# Fitting a minibinder to a RelE/ParE family toxin

How does a small protein hold a surface where oily side chains lie among arginines and polar amides? That is the problem posed by this largely helical site on a type II toxin-antitoxin system RelE/ParE family toxin from Micrococcales. All structures and binding outcomes here are computed, with none measured in a laboratory.

The target: MTEHKPVQLLDGSSVVLAIVRPSGACDTQEFLRSLNFRFLARYQRYLEYLRDGVLIKSPENFRRLSLPGSAAVVFEIKVDKYRLYIVRFRSAWYATHGRVKPKDNQVNQEIKKALEIFWEGIGDVS

The starting 68-residue minibinder: QENLTEEQKKQVKIARSLPDSLYVKVVEFIVENAPDSILDNKKPMSTSKRYRIVYKYYELYLEDQARQ

Computed backbone of the complex, before any changes:
């Protein structure tokens, strides 16, 4: 019953993944499949950049959100009005969820949410 | 309430069931081949309309791959 491992977001990539909640839900997949095709394709290209170690233009499209010193570091990938939250942990990237750009006073809440989704999903497999 | 034919429901189910790696390739194919009215839709598409488009371009993608 605890077999919801992170799933690959890209063909053949073990380093760019999405967290699956214990319920079986994958918020990242639901988010990506809600986008129009042009925005979806831009996210797919940025995920390929992360897979291949190619730099994403920062801060325009990619930004670190959490402070140094945590074992898991939260980033956002920006496309138009959308934000996809992704966690760098050890040697891989774990997407947690996406949404329309939050208000400034909601950003810390989204960081906490990303970490909660990440640790809940990784804890189930580790 | 959606008023899809049974064939349209089947197409939507197939498109929604594509493995994510294949779905990525189909989306790239859509961006390369579909008109701007599909690519830059300012209103959210219904789920059924979205996946009927995915199904259409999935078939075209497979045809294109068969010629490789």
């Amino acid at each position: 019953m605890t077999e919801h491992k992170p799933v690959q977001l890209l063909d053949g990539s073990s380093v760019v993944l999405a967290i699956v909640r214990p319920s079986g839900a994958c918020d990242t997949q639901e988010f990506l499949r809600s986008l129009n095709f042009r925005f979806l394709a831009r996210y797919q290209r940025y995920l390929e950049y992360l897979r291949d170690g190619v730099l994403i233009k920062s801060p325009e499209n990619f930004r670190r959100l959490s402070l140094p010193g945590s074992a898991a570091v939260v980033f956002e990938i920006k496309v138009d009005k959308y934000r996809l939250y992704i966690v760098r942990f050890r040697s891989a990237w774990y997407a947690t969820h996406g949404r329309v750009k939050p208000k400034d006073n909601q950003v810390n809440q989204e960081i906490k949410k990303a970490l909660e989704i990440f640790w809940e999903g990784i804890g189930d497999v580790s | 309430q959606e008023n899809l034919t049974e064939e349209q429901k089947k197409q939507v189910k197939i498109a929604r069931s594509l493995p994510d790696s294949l779905y990525v390739k189909v989306v790239e194919f859509i961006v390369e081949n579909a008109p701007d009215s599909i690519l830059d839709n300012k209103k959210p598409m219904s789920t059924s309309k979205r996946y009927r488009i995915v199904y259409k371009y999935y078939e075209l993608y497979l045809e294109d791959q068969a010629r490789q």

Each trial makes swaps in the incumbent, the best binder so far, which stays until a variant beats it.

## Helix 2 and its flanking loops

Would Leu18Asp/Asp20Gln tighten or loosen the grip on the target? Loosen it, the prediction says. Binder Leu18, in a loop, has no steady partner, while Asp20 on helix 2 hydrogen-bonds to target Gln29 and pairs with Arg33. Giving up that charge pair without compensation may hurt, but the variant cannot be placed reliably, and either swap could be responsible.

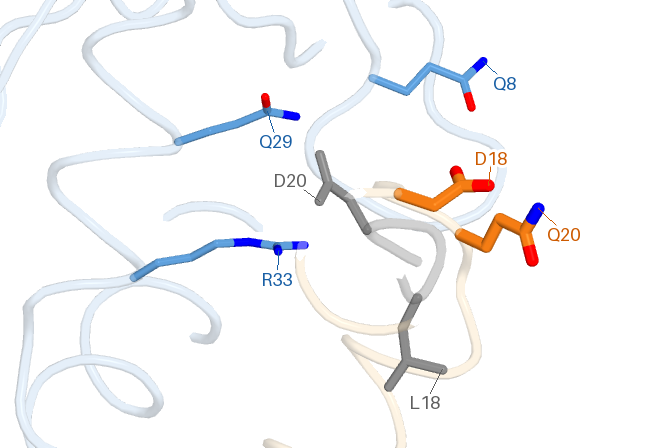
Leu18Asp/Asp20Gln is laid onto the incumbent's pose, with old side chains gray, new ones orange, and target Gln8, Gln29 and Arg33 blue. Throughout, dashed lines are the polar contacts of just the one model drawn; the description keeps to bonds found in a majority of the models.

Is Tyr23Arg/Val27Leu better, worse or the same for binding? Predicted to be worse. On helix 2, binder Tyr23 rests on target Leu40, and Val27 meets Leu40, Ala41 and Gln44. The new arrangement is uncertain, though added charge and bulk may suit this partly oily patch poorly.

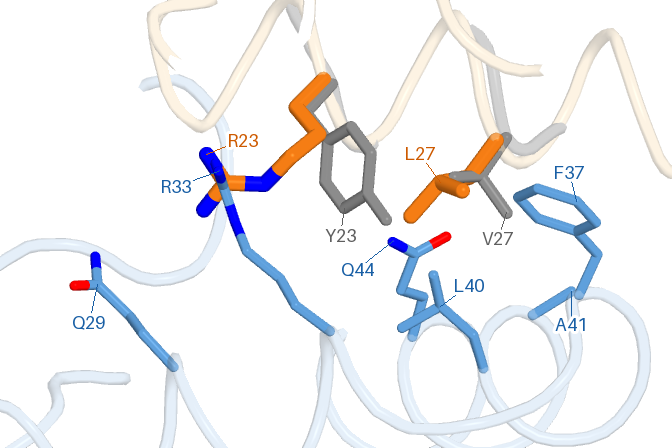
Tyr23Arg/Val27Leu is overlaid on the incumbent's pose near target Leu40, Ala41 and Gln44.

Would you expect Asp36Tyr/Glu59Leu to destabilise the complex? No, it is predicted to be stabilised, and this variant becomes the incumbent. Binder loop residue 36 trades a salt bridge with target Arg38 for a glancing touch, while position 59 on helix 3 has no steady contact either way. Elsewhere, binder Val27 and Val31 gain packing on target Phe37, and binder Asn41 on Phe39. Val27 leaves target Ala41 and Gln44, and binder Asp40 stops packing against Arg38. The shift toward aromatic partners may help, but neither swap can claim the credit alone.

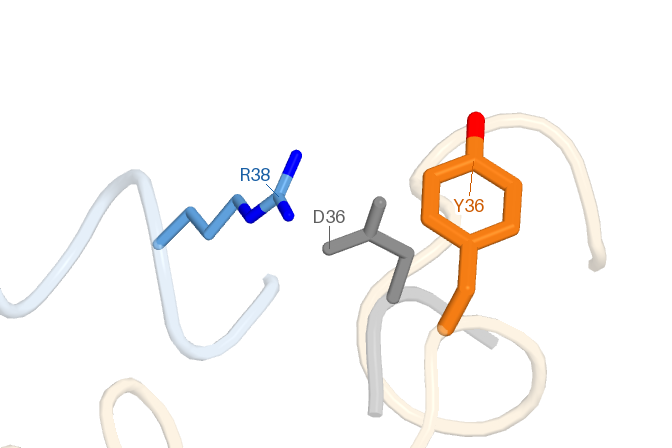
Asp36Tyr is shown beside target Arg38.

## Along the face of helix 2

Suppose someone swapped in Asp20Pro/Tyr23Trp: would that be an upgrade? No, a large predicted downgrade. Binder Asp20 engages target Gln29 and Arg33, and Tyr23 now lies against Arg33 and Leu40. Proline cannot reproduce aspartate's polar bonds and tryptophan may crowd position 23, although no dependable pose confirms either idea.

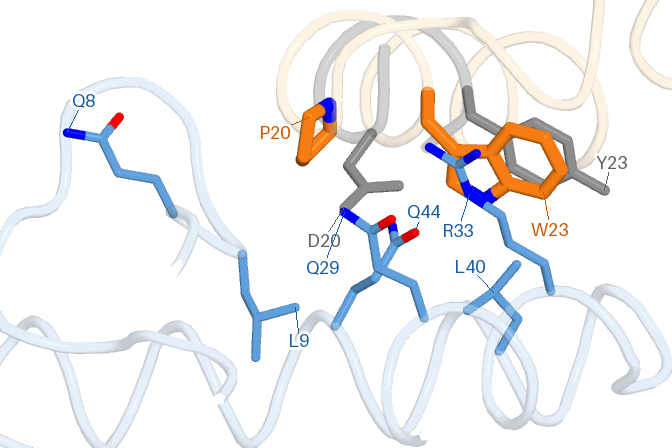
Asp20Pro/Tyr23Trp is shown with target Gln29, Arg33 and Leu40.

Which way does affinity move with Tyr23Asp/Lys25His? Sharply downward, as modelled. Binder Lys25 only grazes target Asp11, whereas Tyr23 covers Arg33 and Leu40. A short, charged aspartate is probably a poor substitute for that ring, but the swaps are not separated and the new contacts are unresolved.

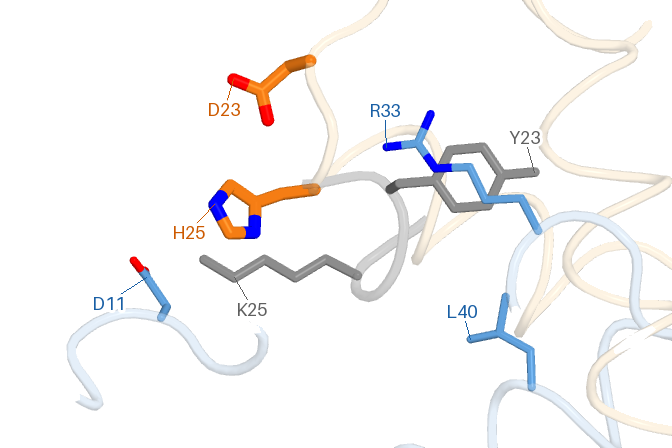
Tyr23Asp/Lys25His is set on the incumbent's pose beside target Asp11, Arg33 and Leu40.

Good or bad for binding: Val27Arg/Glu28Asp? Very bad, by prediction. Binder Val27 sits against target Phe37 and Leu40, where burying a long, charged arginine could be costly. Binder Glu28 lies near the like-charged target Glu48, and aspartate keeps that negative charge. The variant finds no convincing placement.

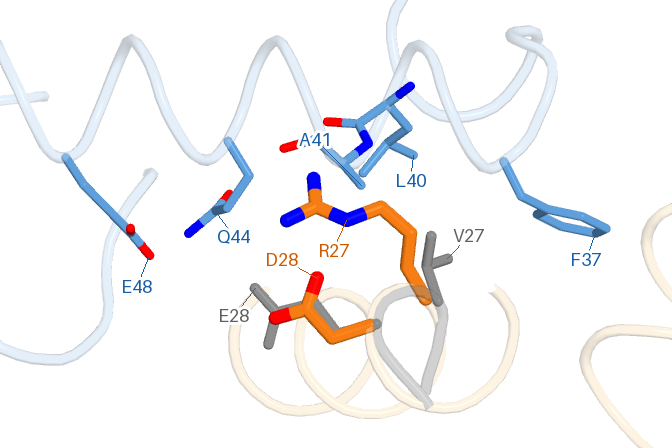
Val27Arg/Glu28Asp is laid onto the incumbent's pose near target Phe37, Leu40 and Glu48.

Would Val24Glu/Ile30Trp tighten or loosen the grip? The modelled grip loosens. Binder position 24 leaves target Gln44 for a salt bridge with Arg42, while Trp30 touches target Phe37 as isoleucine did. The binder also sits differently, so the new charge pair may come at the expense of the overall fit.

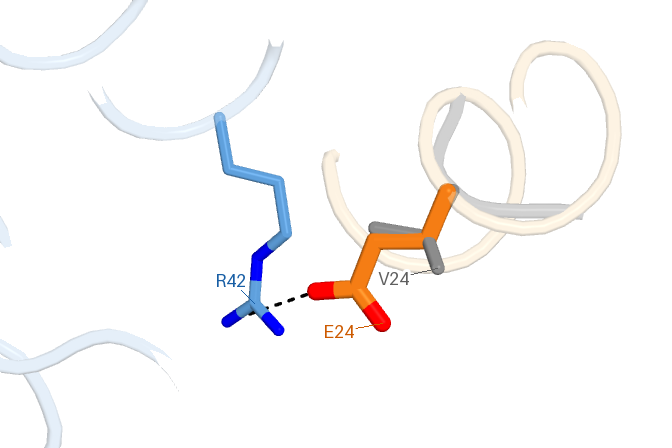
Val24Glu is shown with target Arg42, the old binder laid onto the new pose.

## Around target Arg33 and Phe37

Is Lys25Arg/Arg50Trp better, worse or the same as the incumbent? Worse, in the calculation. Binder Lys25 has little contact to lose, but Arg50 on helix 3 hydrogen-bonds to the backbone of target Ser34 and leans on Ser34 and Phe37. Tryptophan may be unable to do both jobs, though the resulting geometry is uncertain.

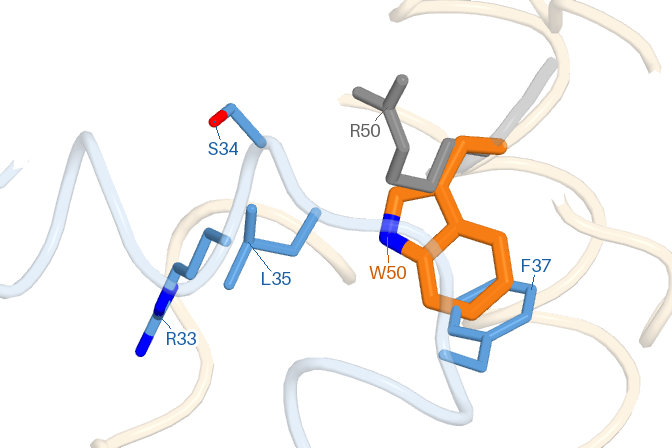
Arg50Trp is overlaid on the incumbent's pose beside target Arg33, Ser34, Leu35 and Phe37.

Would you expect Tyr23Arg alone to destabilise the complex? Yes, severely, according to the prediction. Binder Tyr23 packs against target Arg33 and Leu40, and its replacement leaves no reliable pose. This single swap shows that the position matters, plausibly because arginine loses tyrosine's fit and brings positive charge toward Arg33.

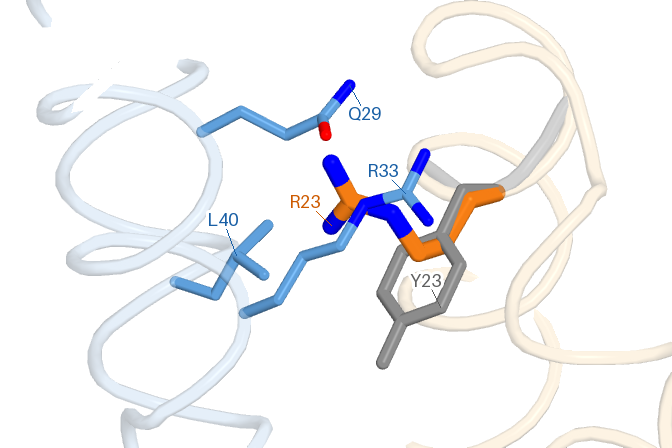
Tyr23Arg is placed on the incumbent's pose near target Gln29, Arg33 and Leu40.

Suppose Val31Tyr/Asn41Leu went in: is that an upgrade? No, a computed downgrade. Binder Val31 on helix 2 contacts target Phe37 and Arg38, while loop residue Asn41 meets target Asn36 and Phe39. Tyrosine could be too bulky, or leucine could suit the loop poorly; without a trustworthy structure, both remain possible.

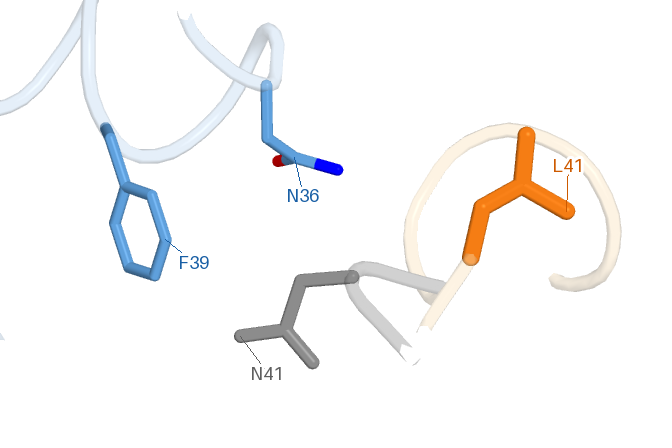
Asn41Leu is laid onto the incumbent's pose beside target Asn36 and Phe39.

In which direction does affinity move with Tyr23Phe? Steeply downward, by prediction. Phenylalanine keeps the ring that lies on target Arg33 and Leu40 and lacks only the hydroxyl, yet the binder no longer settles convincingly. The hydroxyl therefore seems important, although the incumbent's packing contacts do not explain why.

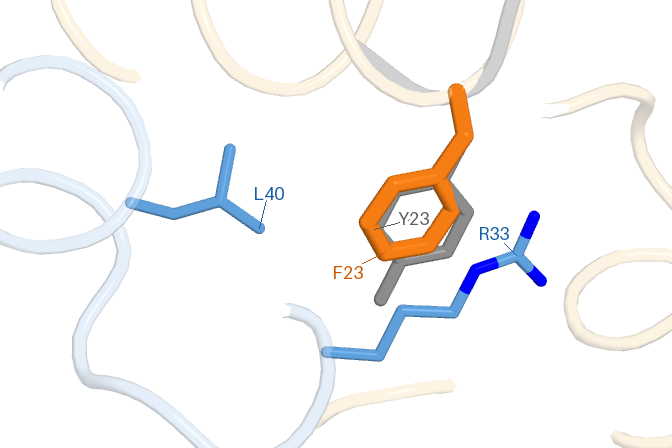
Tyr23Phe is overlaid on the incumbent's pose with target Arg33 and Leu40.

Good or bad for binding: Asp20Trp? Very good, as modelled, and it is carried forward. Binder position 20 gives up its salt bridge to target Arg33 and hydrogen bond to Gln29. Tryptophan instead spreads across target Leu9, Gln29, Leu32, Arg33 and Leu40 and hydrogen-bonds to the Leu9 backbone. A broad ring with its own hydrogen-bond donor apparently outweighs the lost charge pair. Binder Tyr23 and Arg50 also gain hydrogen bonds to the target Arg33 backbone, while binder Ser21 leaves target Asp11.

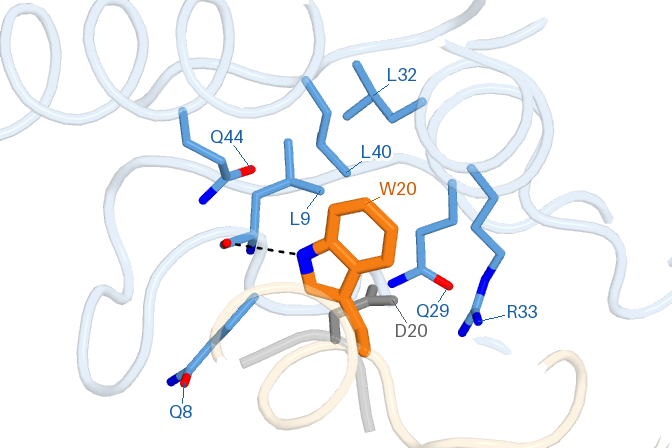
Asp20Trp is shown among target Leu9, Gln29, Leu32, Arg33 and Leu40.

## The loops and neighbouring helices

Would Leu18Met/Ile30Asn tighten or loosen the grip? It is expected to loosen it greatly. Binder residue 18 keeps its backbone hydrogen bond to target Arg33, but Asn30 loses isoleucine's hold on target Phe37. Binder loop residues Ile38, Leu39 and Asn41 also lose packing, despite gains at Glu28, Val31 and Tyr57. A polar amide in the oily cluster is the likelier culprit, though it is not tried alone.

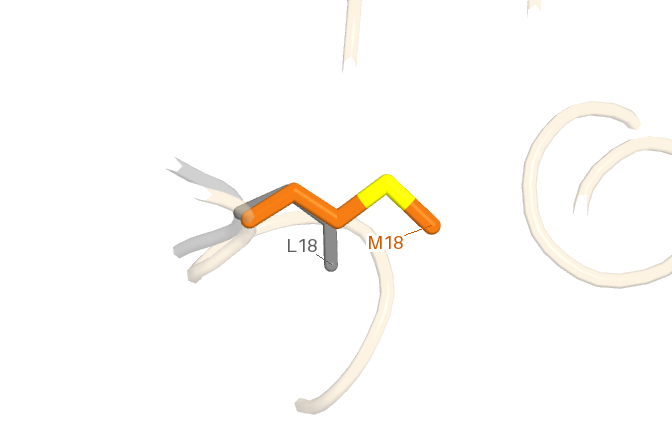
Leu18Met is shown with no target residue near enough to draw.

Is Arg16Met/Leu39Phe better, worse or the same for binding? Computed to be worse. Binder position 16 on helix 1 only brushes target Arg33 either way, and loop position 39 still rests on target Arg38. Binder Asn41 loses its packing against target Phe39, but the contacts otherwise explain little.

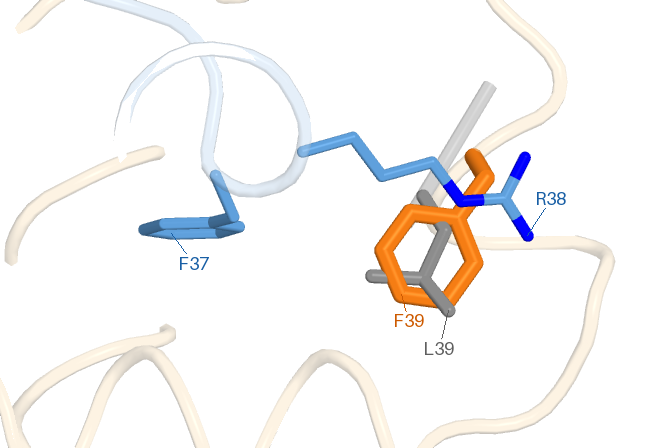
Leu39Phe is shown beside target Phe37 and Arg38.

Would you expect Tyr23Gln/Arg50Leu to destabilise the complex? Yes, the predicted loss is large. Binder Tyr23 and Arg50 both hydrogen-bond to the target backbone while packing against target Leu40 and Phe37, respectively. Glutamine lacks the ring and leucine's side chain cannot hydrogen-bond, so both anchors may weaken. No clear pose emerges.

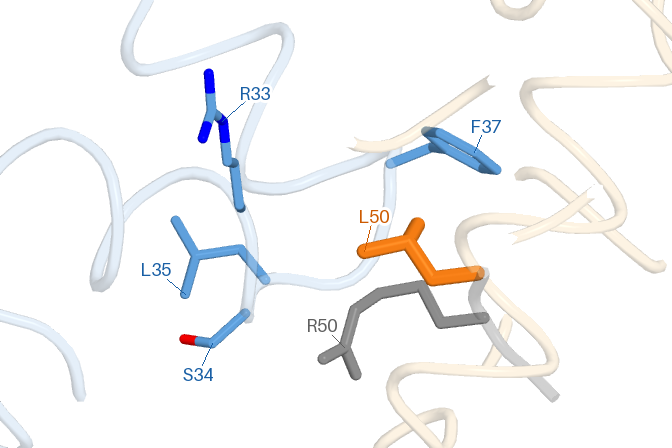
Arg50Leu is shown with target Arg33, Ser34, Leu35 and Phe37.

Suppose someone swapped in Tyr36Asp/Asn41Pro: would that be an upgrade? Yes, a predicted upgrade, and both swaps stay. Binder Tyr36 has no steady partner, and aspartate restores the salt bridge with target Arg38. Binder Pro41 gives up asparagine's hydrogen bond to target Asn36 but packs against Asn36 and Phe39. The backbone of binder Leu39 now bonds to Asn36, while binder Tyr23 loses its hydrogen bond to target Arg33. The charge pair, a stiffer loop or both may account for the gain.

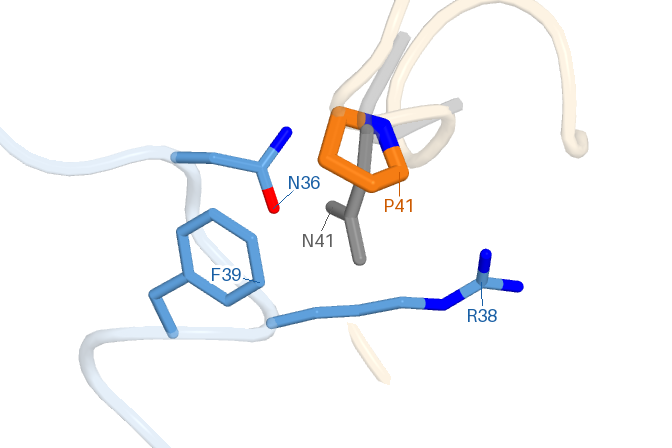
Asn41Pro is shown beside target Asn36, Arg38 and Phe39.

## The whole interface

The best design carries Asp20Trp/Asn41Pro/Glu59Leu and is predicted to bind far better than the start.

Its sequence: QENLTEEQKKQVKIARSLPWSLYVKVVEFIVENAPDSILDPKKPMSTSKRYRIVYKYYLLYLEDQARQ

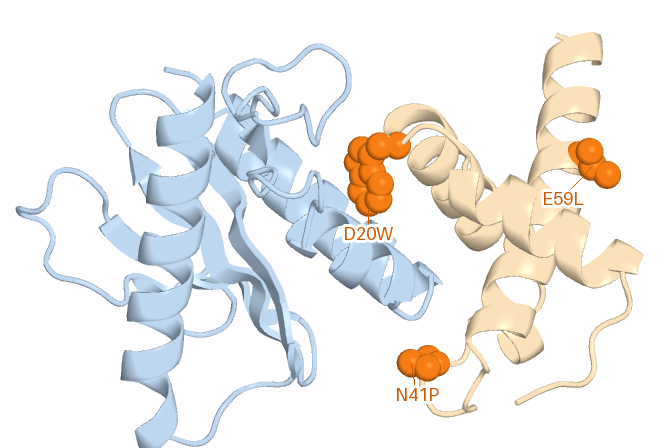
The final complex shows the target in pale blue, the binder in pale orange, and Asp20Trp/Asn41Pro/Glu59Leu as orange spheres.

What does this target want from a binder? The predictions favor tryptophan at binder position 20, combining broad packing with a hydrogen bond to the target backbone, and tyrosine at 23, where even phenylalanine falls far short. They favor aliphatic side chains at binder positions 27, 30, 31, 38, 53 and 54 around target Phe37, with binder Arg50 reaching the nearby backbone. In the binder's loop, Asp36 and Pro41 are favored as a pair, alongside Leu39. Replacing Tyr23 is the clearest thing to avoid. Paired swaps also argue against replacing Arg50, or bringing charge, polar groups or bulky rings into the cluster around target Phe37.